User: How can a binder cover exposed aromatic and aliphatic side chains while also satisfying the hydroxyls and charges among them? That is the problem at this site on the putative protease YdeA from Streptococcus.

The target sequence: MKIAVLLYPACSLQETTTLTSALCLSFGQSLDYLASEKKVYTSEEGLQVIPDFTFKEVQNVKYDCIILPGTLEPLVSLYDSRLISFLERIDTRRTIVAAISSSPMFLGKADLLRSRYYTGGLYMELVEYFSFLEKETFLHQPVVKDKNIITAIGFAYVEFSQTVLNALGLEVPSDFFLRKNSYTSEELTYHLEITDYQEILQEIL

The starting 80-residue minibinder: GKDFEEMVQEILKRLKEQGVPIENKEEAEFFISFNLIKSLQRRLGVEEYNKRQKSGEPYPDEEFEEVAKEVIEKAKKYFS

This is the structural model for those sequences.
């Protein structure tokens, strides 16, 4: 599958890493990190990250899923025409678009929430005042899926992750991200398979 | 007193009168609204802010002037 994760100033890595970890480690997917510019971005957690491509460089790529983290500084990105134009071009009949926390407002600005139920970490004053956000379709729920649009409140990042994985046909049980109360010694014991041992001798030993 | 929307429009008007370059009205209104919410929540606390917004009761002129001064100073930095 082709999967993108967006980067922008002060984006939240924490809100998306449960999902991106599962995509990469449990399901063997590669992720394209995309941004308006090819430069270092600082996350809300203070991590420095570099995109793989700009939105312009991937303008002809058809993604199966596009993941938008939230941000502490939504204004900069909301009025970044490069981001909004990229979102406006998404064919939501083909592409799953998943936005958490403040980033559903970017979908609104790109006219992707028209006639869609949605949620987000959004101030009601903004939803009521700005025409690109629709009050009548905003739901007070942790996660909302309406066709290929998935939106979530920031604290619901586990449920958000589950919803996106299921929408991609990557079936996960409801307890996939849950920790057990206890573990056996065998469950915590890692063994190397003989075929992997032979391969590792070439790289480590 | 002023309600929330009236406060946004008055701040926008003052920015224009002070010569602040506003090229996108929607962007300016979003900036003002976002920072107005943050300033009111900080000054009143989230619970009291929510009560005031739900009631629709206008904000006293003195509260508005304090918040407006702060938002205008931020806007001058952002739009300059």
């Amino acid at each position: 599958m082709k999967i993108a994760v967006l980067l922008y100033p002060a984006c939240s890595l924490q809100e998306t890493t449960t999902l991106t970890s599962a995509l990469c480690l449990s399901f063997g997917q590669s992720l394209d990190y995309l941004a308006s510019e090819k430069k270092v971005y600082t996350s809300e957690e203070g991590l420095q990250v570099i995109p793989d491509f700009t939105f312009k460089e991937v303008q002809n790529v058809k993604y199966d899923c596009i993941i938008l983290p939230g941000t502490l500084e939504p204004l900069v990105s909301l009025y970044d025409s490069r981001l909004i134009s990229f979102l406006e071009r998404i064919d939501t009949r083909r592409t799953i678009v998943a936005a958490i926390s403040s980033s559903p407002m970017f979908l609104g600005k790109a006219d992707l929430l028209r006639s869609r139920y949605y949620t987000g970490g959004l101030y009601m004053e903004l939803v009521e005042y700005f025409s690109f956000l629709e009050k009548e379709t905003f739901l007070h729920q942790p996660v909302v899926k309406d066709k290929n649009i998935i939106t979530a409140i920031g604290f619901a990042y586990v449920e958000f992750s589950q919803t996106v994985l299921n929408a991609l046909g990557l079936e996960v049980p409801s307890d996939f991200f849950l920790r057990k109360n206890s573990y056996t010694s065998e469950e915590l014991t890692y063994h190397l398979e003989i075929t992997d041992y032979q391969e590792i001798l070439q790289e480590i030993l | 007193g002023k309600d929330f929307e009236e406060m946004v429009q008055e701040i926008l008007k003052r920015l224009k009168e002070q010569g602040v370059p506003i090229e996108n009205k929607e962007e300016a209104e979003f900036f003002i609204s976002f920072n107005l919410i943050k300033s009111l929540q900080r000054r009143l606390g989230v619970e009291e802010y929510n009560k005031r917004q739900k009631s629709g009761e206008p904000y006293p002129d003195e509260e508005f002037e304090e918040v407006a001064k702060e938002v205008i100073e931020k806007a001058k930095k952002y739009f300059s």

Model: It has to combine nonpolar packing with polar pairing. The binder's second helix lies against the site, with further contacts from its other three helices. Every structure and outcome here is a prediction, unsupported by affinity measurements.

User: Binder Ile37, in helix 2, rests against target Tyr123 and Leu126. What does Ile37→Trp do?

Model: Predicted binding is weaker, and the variant has no reliable placement on the target. An indole may be too bulky here. The starting design remains the current lead.

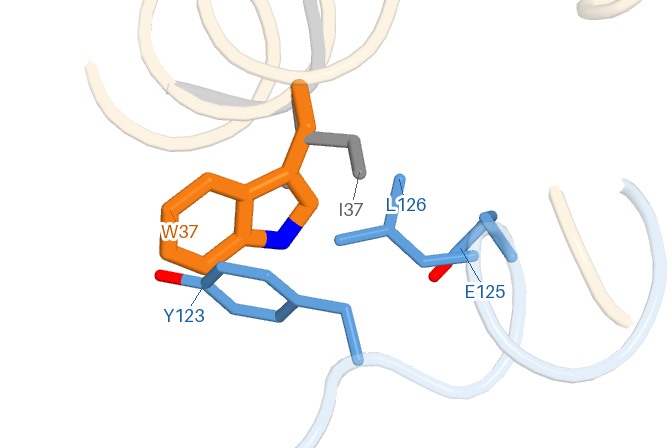
Ile37→Trp is overlaid on the earlier pose near Tyr123, Glu125 and Leu126, with the old side chain gray, the new one orange and target residues blue. Dashes in these pictures mark polar contacts in a single prediction; the discussion ignores those that don't recur across predictions.

User: On the same helix, Glu27 touches target Tyr79. What about Glu27→Leu?

Model: The predicted effect is negative, so Glu27 stays. The binding geometry is uncertain, but this position may need a polar tip.

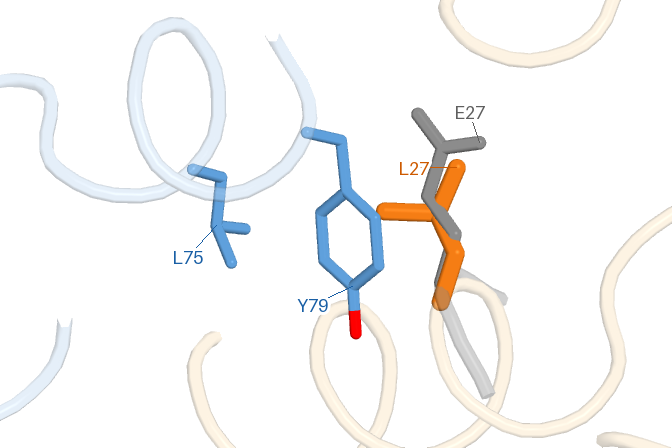
Glu27→Leu is shown beside target Leu75 and Tyr79.

User: Binder Phe34, also in helix 2, meets target Pro74 and Tyr123. How does Phe34→Trp fare?

Model: The modelled interaction gets much stronger, and this variant becomes the current lead. Trp34 keeps both partners and also reaches target Leu126. The larger ring probably fills nonpolar space that phenylalanine leaves open.

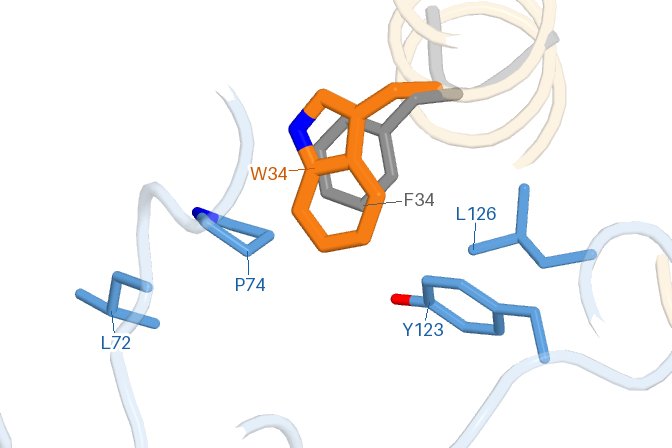
Phe34→Trp appears with target Leu72, Pro74, Tyr123 and Leu126.

User: Glu26 in binder helix 2 hydrogen-bonds to target Tyr79, forms a salt bridge with Lys109, and lies against Tyr79, Phe130 and Phe132. What follows from Glu26→Met?

Model: It is predicted to impair binding severely and is dropped. No dependable complex emerges. Methionine offers length but no carboxylate, so lost polar pairing is a likely cause.

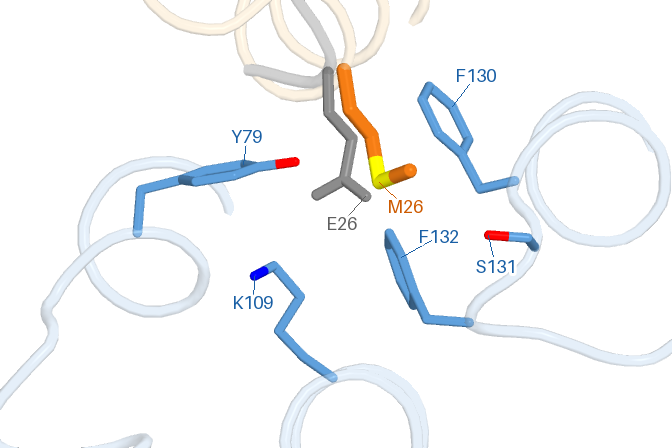
Glu26→Met is superimposed on the earlier pose near target Tyr79, Lys109, Phe130 and Phe132.

User: Back at the binder glutamate leaning on target Tyr79, what does Glu27→Asp do?

Model: The modelled interface deteriorates sharply, leaving no trustworthy arrangement, and Glu27 is kept. Aspartate has the same charge but is a methylene shorter, which suggests that reach or helix propensity matters.

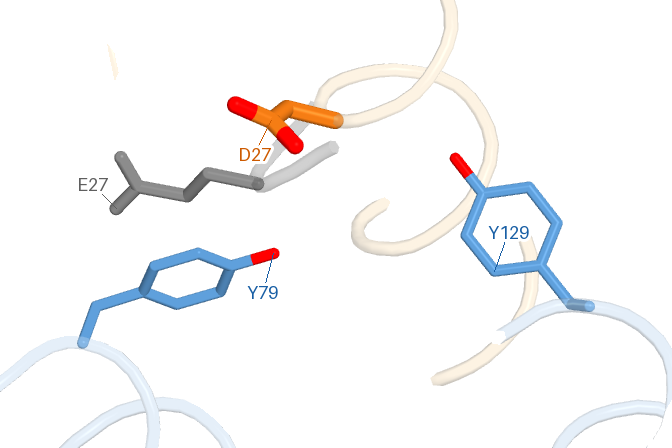
Glu27→Asp is drawn with target Tyr79 and Tyr129.

User: Tyr78, in binder helix 4, contacts target Leu75. And Tyr78→Ile?

Model: Predicted binding is far weaker, so the tyrosine stays. The variant's contacts are unclear, though the shorter, branched isoleucine may fail to reach Leu75.

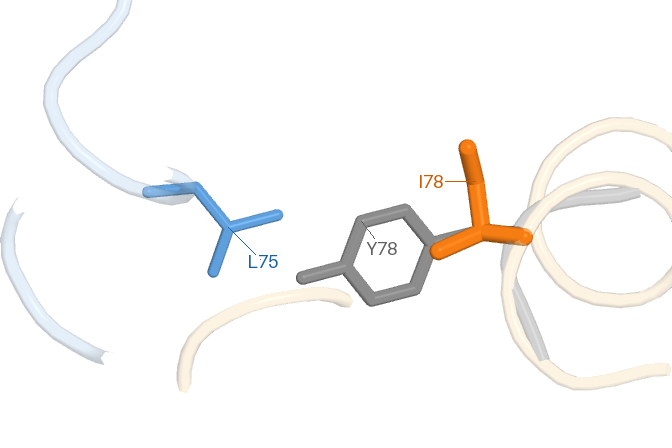
Tyr78→Ile is laid onto the earlier pose beside target Leu75.

User: In the current lead's helix 2, Leu36 has no lasting target contact, while Gln41 touches and hydrogen-bonds to target Tyr123. What about Leu36→Ile/Gln41→Tyr?

Model: The predicted effect is positive, and both mutations carry forward. Neither new residue contacts the target consistently. Elsewhere, binder Val8 now meets target Tyr129, binder Phe30 reaches Pro74, and binder Glu26 gains a backbone hydrogen bond to Tyr79, while binder Lys38 loses its hold on Tyr123. The binder may settle differently, but neither mutation can be credited alone.

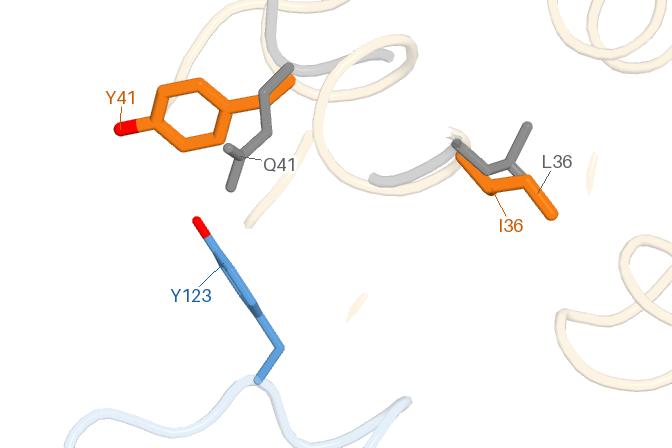
Leu36→Ile/Gln41→Tyr is shown with target Tyr123.

User: Binder Tyr49, in helix 3, touches target Tyr123 and hydrogen-bonds to Glu125, and binder Glu27 still meets Tyr79. How does Glu27→Tyr/Tyr49→Phe compare?

Model: The modelled interaction gets much weaker, with no credible docking, and the current lead stands. Phenylalanine lacks the hydroxyl that bonds to Glu125, and a ring at 27 may fit poorly. Either could be responsible.

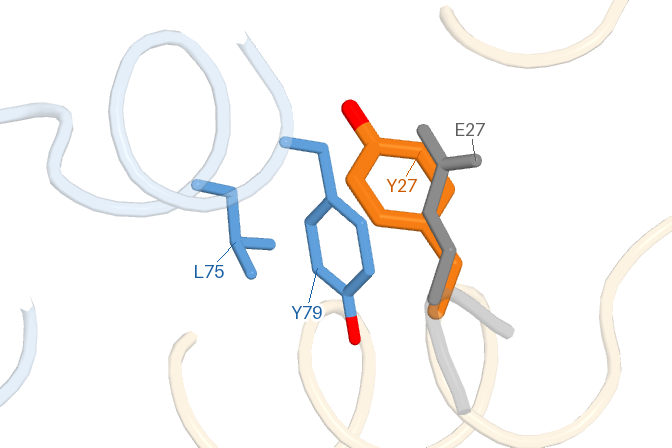
Glu27→Tyr appears near target Leu75 and Tyr79.

User: What does Glu27→Ile alone do at that contact with target Tyr79?

Model: Its predicted effect is strongly negative, so it is discarded. The binder's position is unresolved. A nonpolar, beta-branched residue may suit neither the helix nor its surroundings.

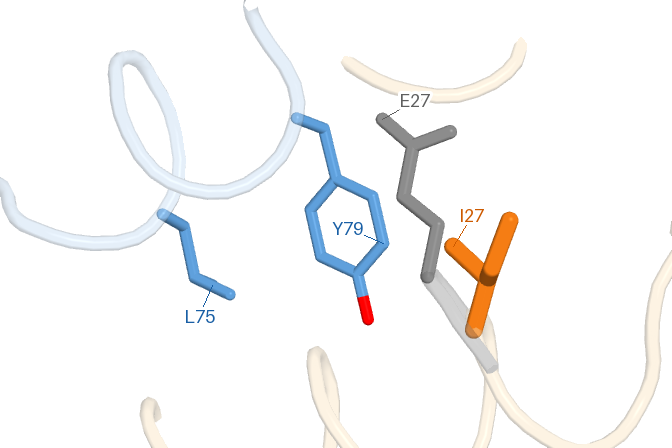
Glu27→Ile is drawn beside target Leu75 and Tyr79.

User: Phe30 in binder helix 2 sits among target Pro74, Leu75, Leu78, Tyr79, Met105, Leu126 and Phe130. Gln53 in binder helix 3 touches and hydrogen-bonds to target Glu125. What about Phe30→Ile/Gln53→Arg?

Model: The pair is predicted to impair binding greatly and is not kept. There is no convincing bound structure. Isoleucine plausibly underfills the ring's hydrophobic pocket, although arginine's share cannot be separated.

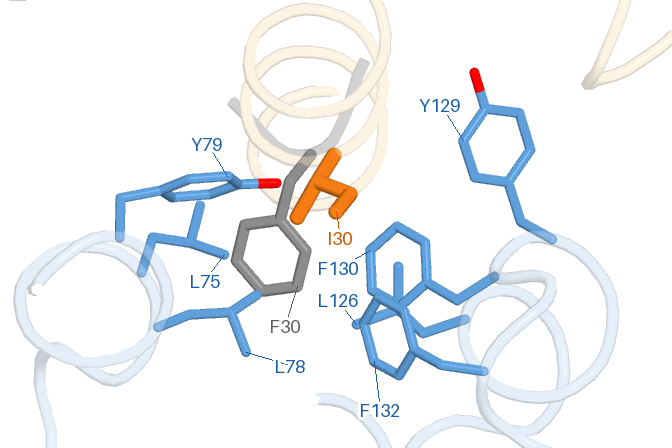
Phe30→Ile is shown among target residues including Leu75, Leu78, Tyr79, Leu126 and Phe130.

User: Tyr49→Val/Tyr78→Gly changes the binder tyrosine at target Tyr123 and Glu125, and the one at Leu75. What happens?

Model: The modelled interface deteriorates badly, with no well-defined placement, and both tyrosines stay. The small replacements probably cannot reach those partners, and glycine may also loosen helix 4.

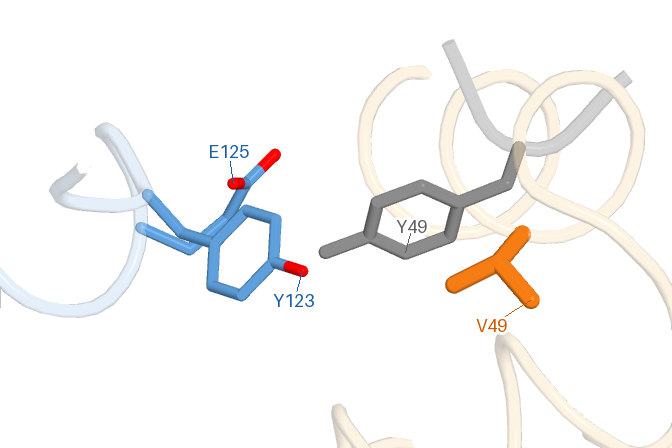
Tyr49→Val appears with target Tyr123 and Glu125.

User: And Glu26→Asp, where the binder pairs with target Tyr79 and Lys109 beside Phe130 and Phe132?

Model: Predicted binding is much weaker, so Glu26 remains. The new contacts cannot be assigned, but a shorter acid may be unable to serve both polar partners.

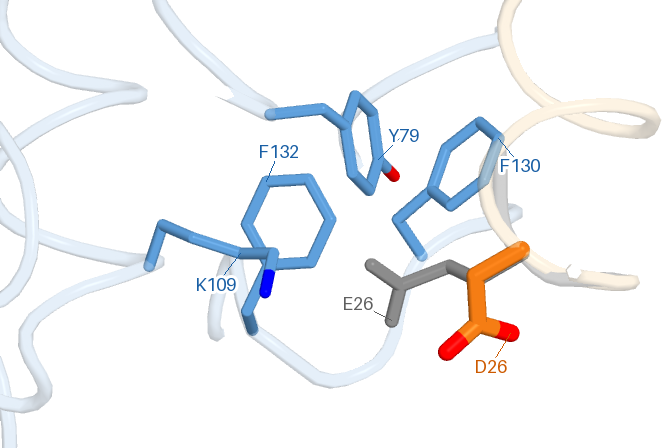
Glu26→Asp is overlaid on the earlier pose with target Tyr79, Lys109, Phe130 and Phe132.

User: Binder Gln53 lies against target Glu125 and hydrogen-bonds to it. What does Gln53→Ser give?

Model: The modelled interface improves, making this the current lead. Ser53 keeps the hydrogen bond without the packing. A short hydroxyl donor perhaps gives up less flexibility in pairing with the carboxylate.

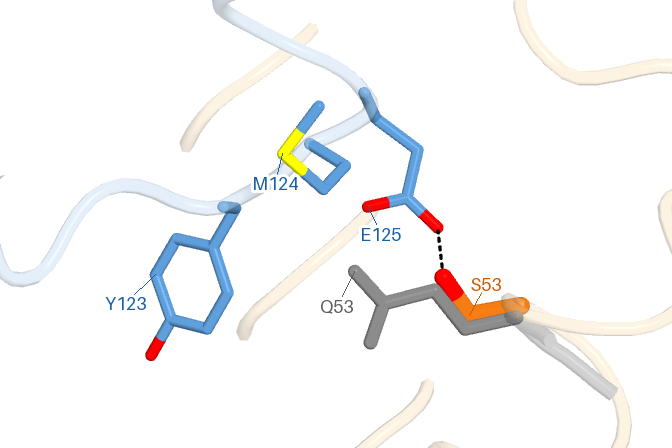
Gln53→Ser is drawn near target Tyr123, Met124 and Glu125.

User: In helix 2 of the current lead, Ser33 touches target Phe130, and Tyr41 now touches target Tyr123. What about Ser33→Ala/Tyr41→Gln?

Model: Together they are predicted to improve binding, and both are kept. Ala33 still meets Phe130, and the restored Gln41 touches and hydrogen-bonds to Tyr123, while binder Phe4 loses contact with target Tyr129. Alanine may suit the helix and the neighboring ring, and the amide may help too, but their contributions are not isolated.

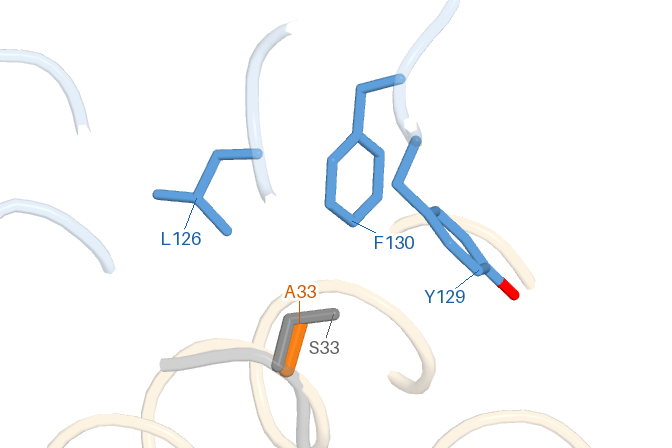
Ser33→Ala is shown beside target Leu126, Tyr129 and Phe130.

User: Binder Gln9 in helix 1 and Glu29 in helix 2 both hydrogen-bond to target Tyr129, and Glu29 also rests on that ring and Phe130. How does Gln9→Tyr/Glu29→Val fare?

Model: The modelled interaction gets far weaker, and the current lead is unchanged. Tyr9 finds no stable partner, while Val29 keeps the packing without the hydrogen bond. Binder Ala33 loses target Phe130, and binder Phe30 gains Phe132. Depriving Tyr129 of these polar partners is the likely cost.

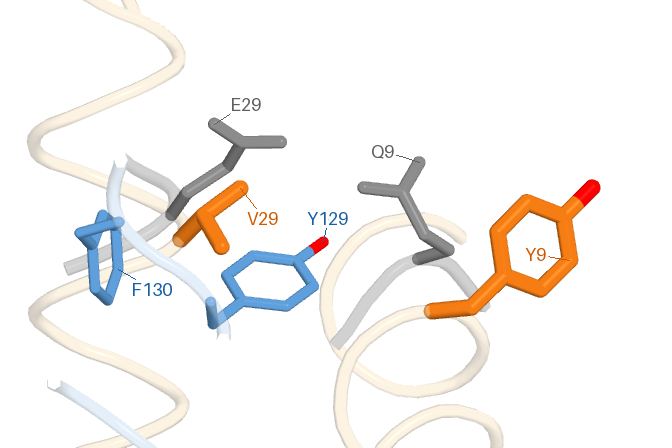
Gln9→Tyr/Glu29→Val appears with target Tyr129 and Phe130.

User: What does Glu26→Ile do, given that glutamate's contacts with target Tyr79, Lys109, Phe130 and Phe132?

Model: The predicted effect is strongly negative, and Glu26 is retained. Ile26 holds only the backbone hydrogen bond to Tyr79 and the contact with Phe130, while binder Phe30 picks up Phe132. The salt bridge and side-chain hydrogen bond vanish, consistent with a need for a well-placed carboxylate.

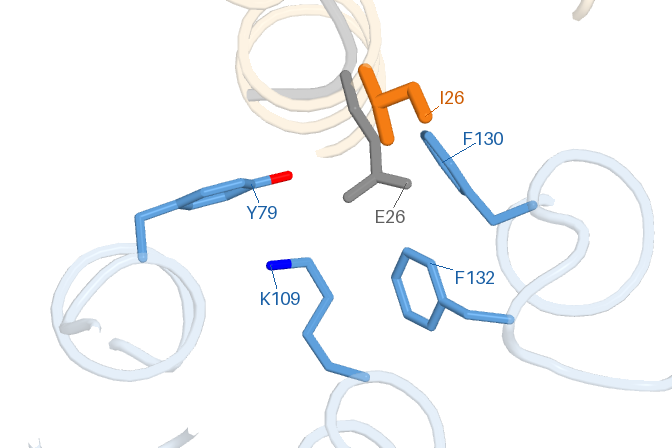
Glu26→Ile is drawn with target Tyr79, Lys109, Phe130 and Phe132.

User: Which design ranks highest overall?

Model: The variant carrying Ser33→Ala/Phe34→Trp/Leu36→Ile/Gln53→Ser, whose predicted binding is far stronger than the starting design's.

Its sequence: GKDFEEMVQEILKRLKEQGVPIENKEEAEFFIAWNIIKSLQRRLGVEEYNKRSKSGEPYPDEEFEEVAKEVIEKAKKYFS

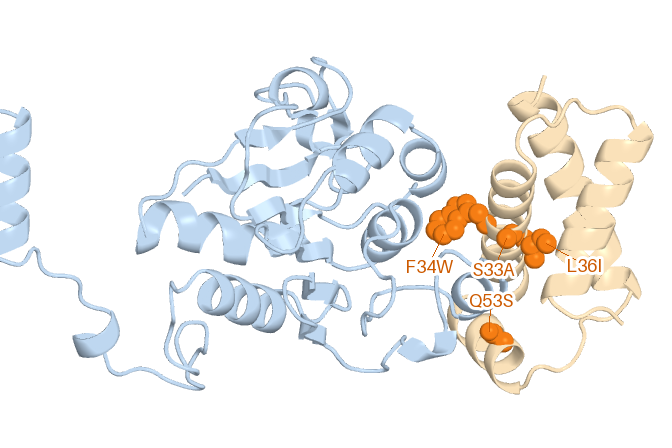
The whole final complex shows the target in pale blue and the binder in pale orange, with side chains that differ from the start as orange spheres.

User: What does this target want from a binder?

Model: The predictions favor a nonpolar center on binder helix 2: Phe30 in the pocket around target Leu75, Leu78 and Met105, Trp34 across Pro74, Tyr123 and Leu126, and a moderately sized Ile37 alongside. Binder Phe31 and Tyr78 cover target Leu75. Ala33 and Ile36 belong to the favored design, though each is supported only as part of a pair.

Around that center, they favor polar side chains of suitable length. Binder Glu26 pairs with target Tyr79 and Lys109, and binder Glu27 outranks every replacement tried. Binder Gln9 and Glu29 bond to target Tyr129, binder Lys38 and Gln41 to Tyr123, and binder Tyr49 and Ser53 to Glu125.

The predictions disfavor shortening the glutamates at binder positions 26 and 27 or making them hydrophobic, placing tryptophan at 37, and trading the ring at 78 for isoleucine. Less certainly, because the mutations come in pairs, they also argue against removing the ring at 30 or the hydrogen bonds to target Tyr129 and Glu125.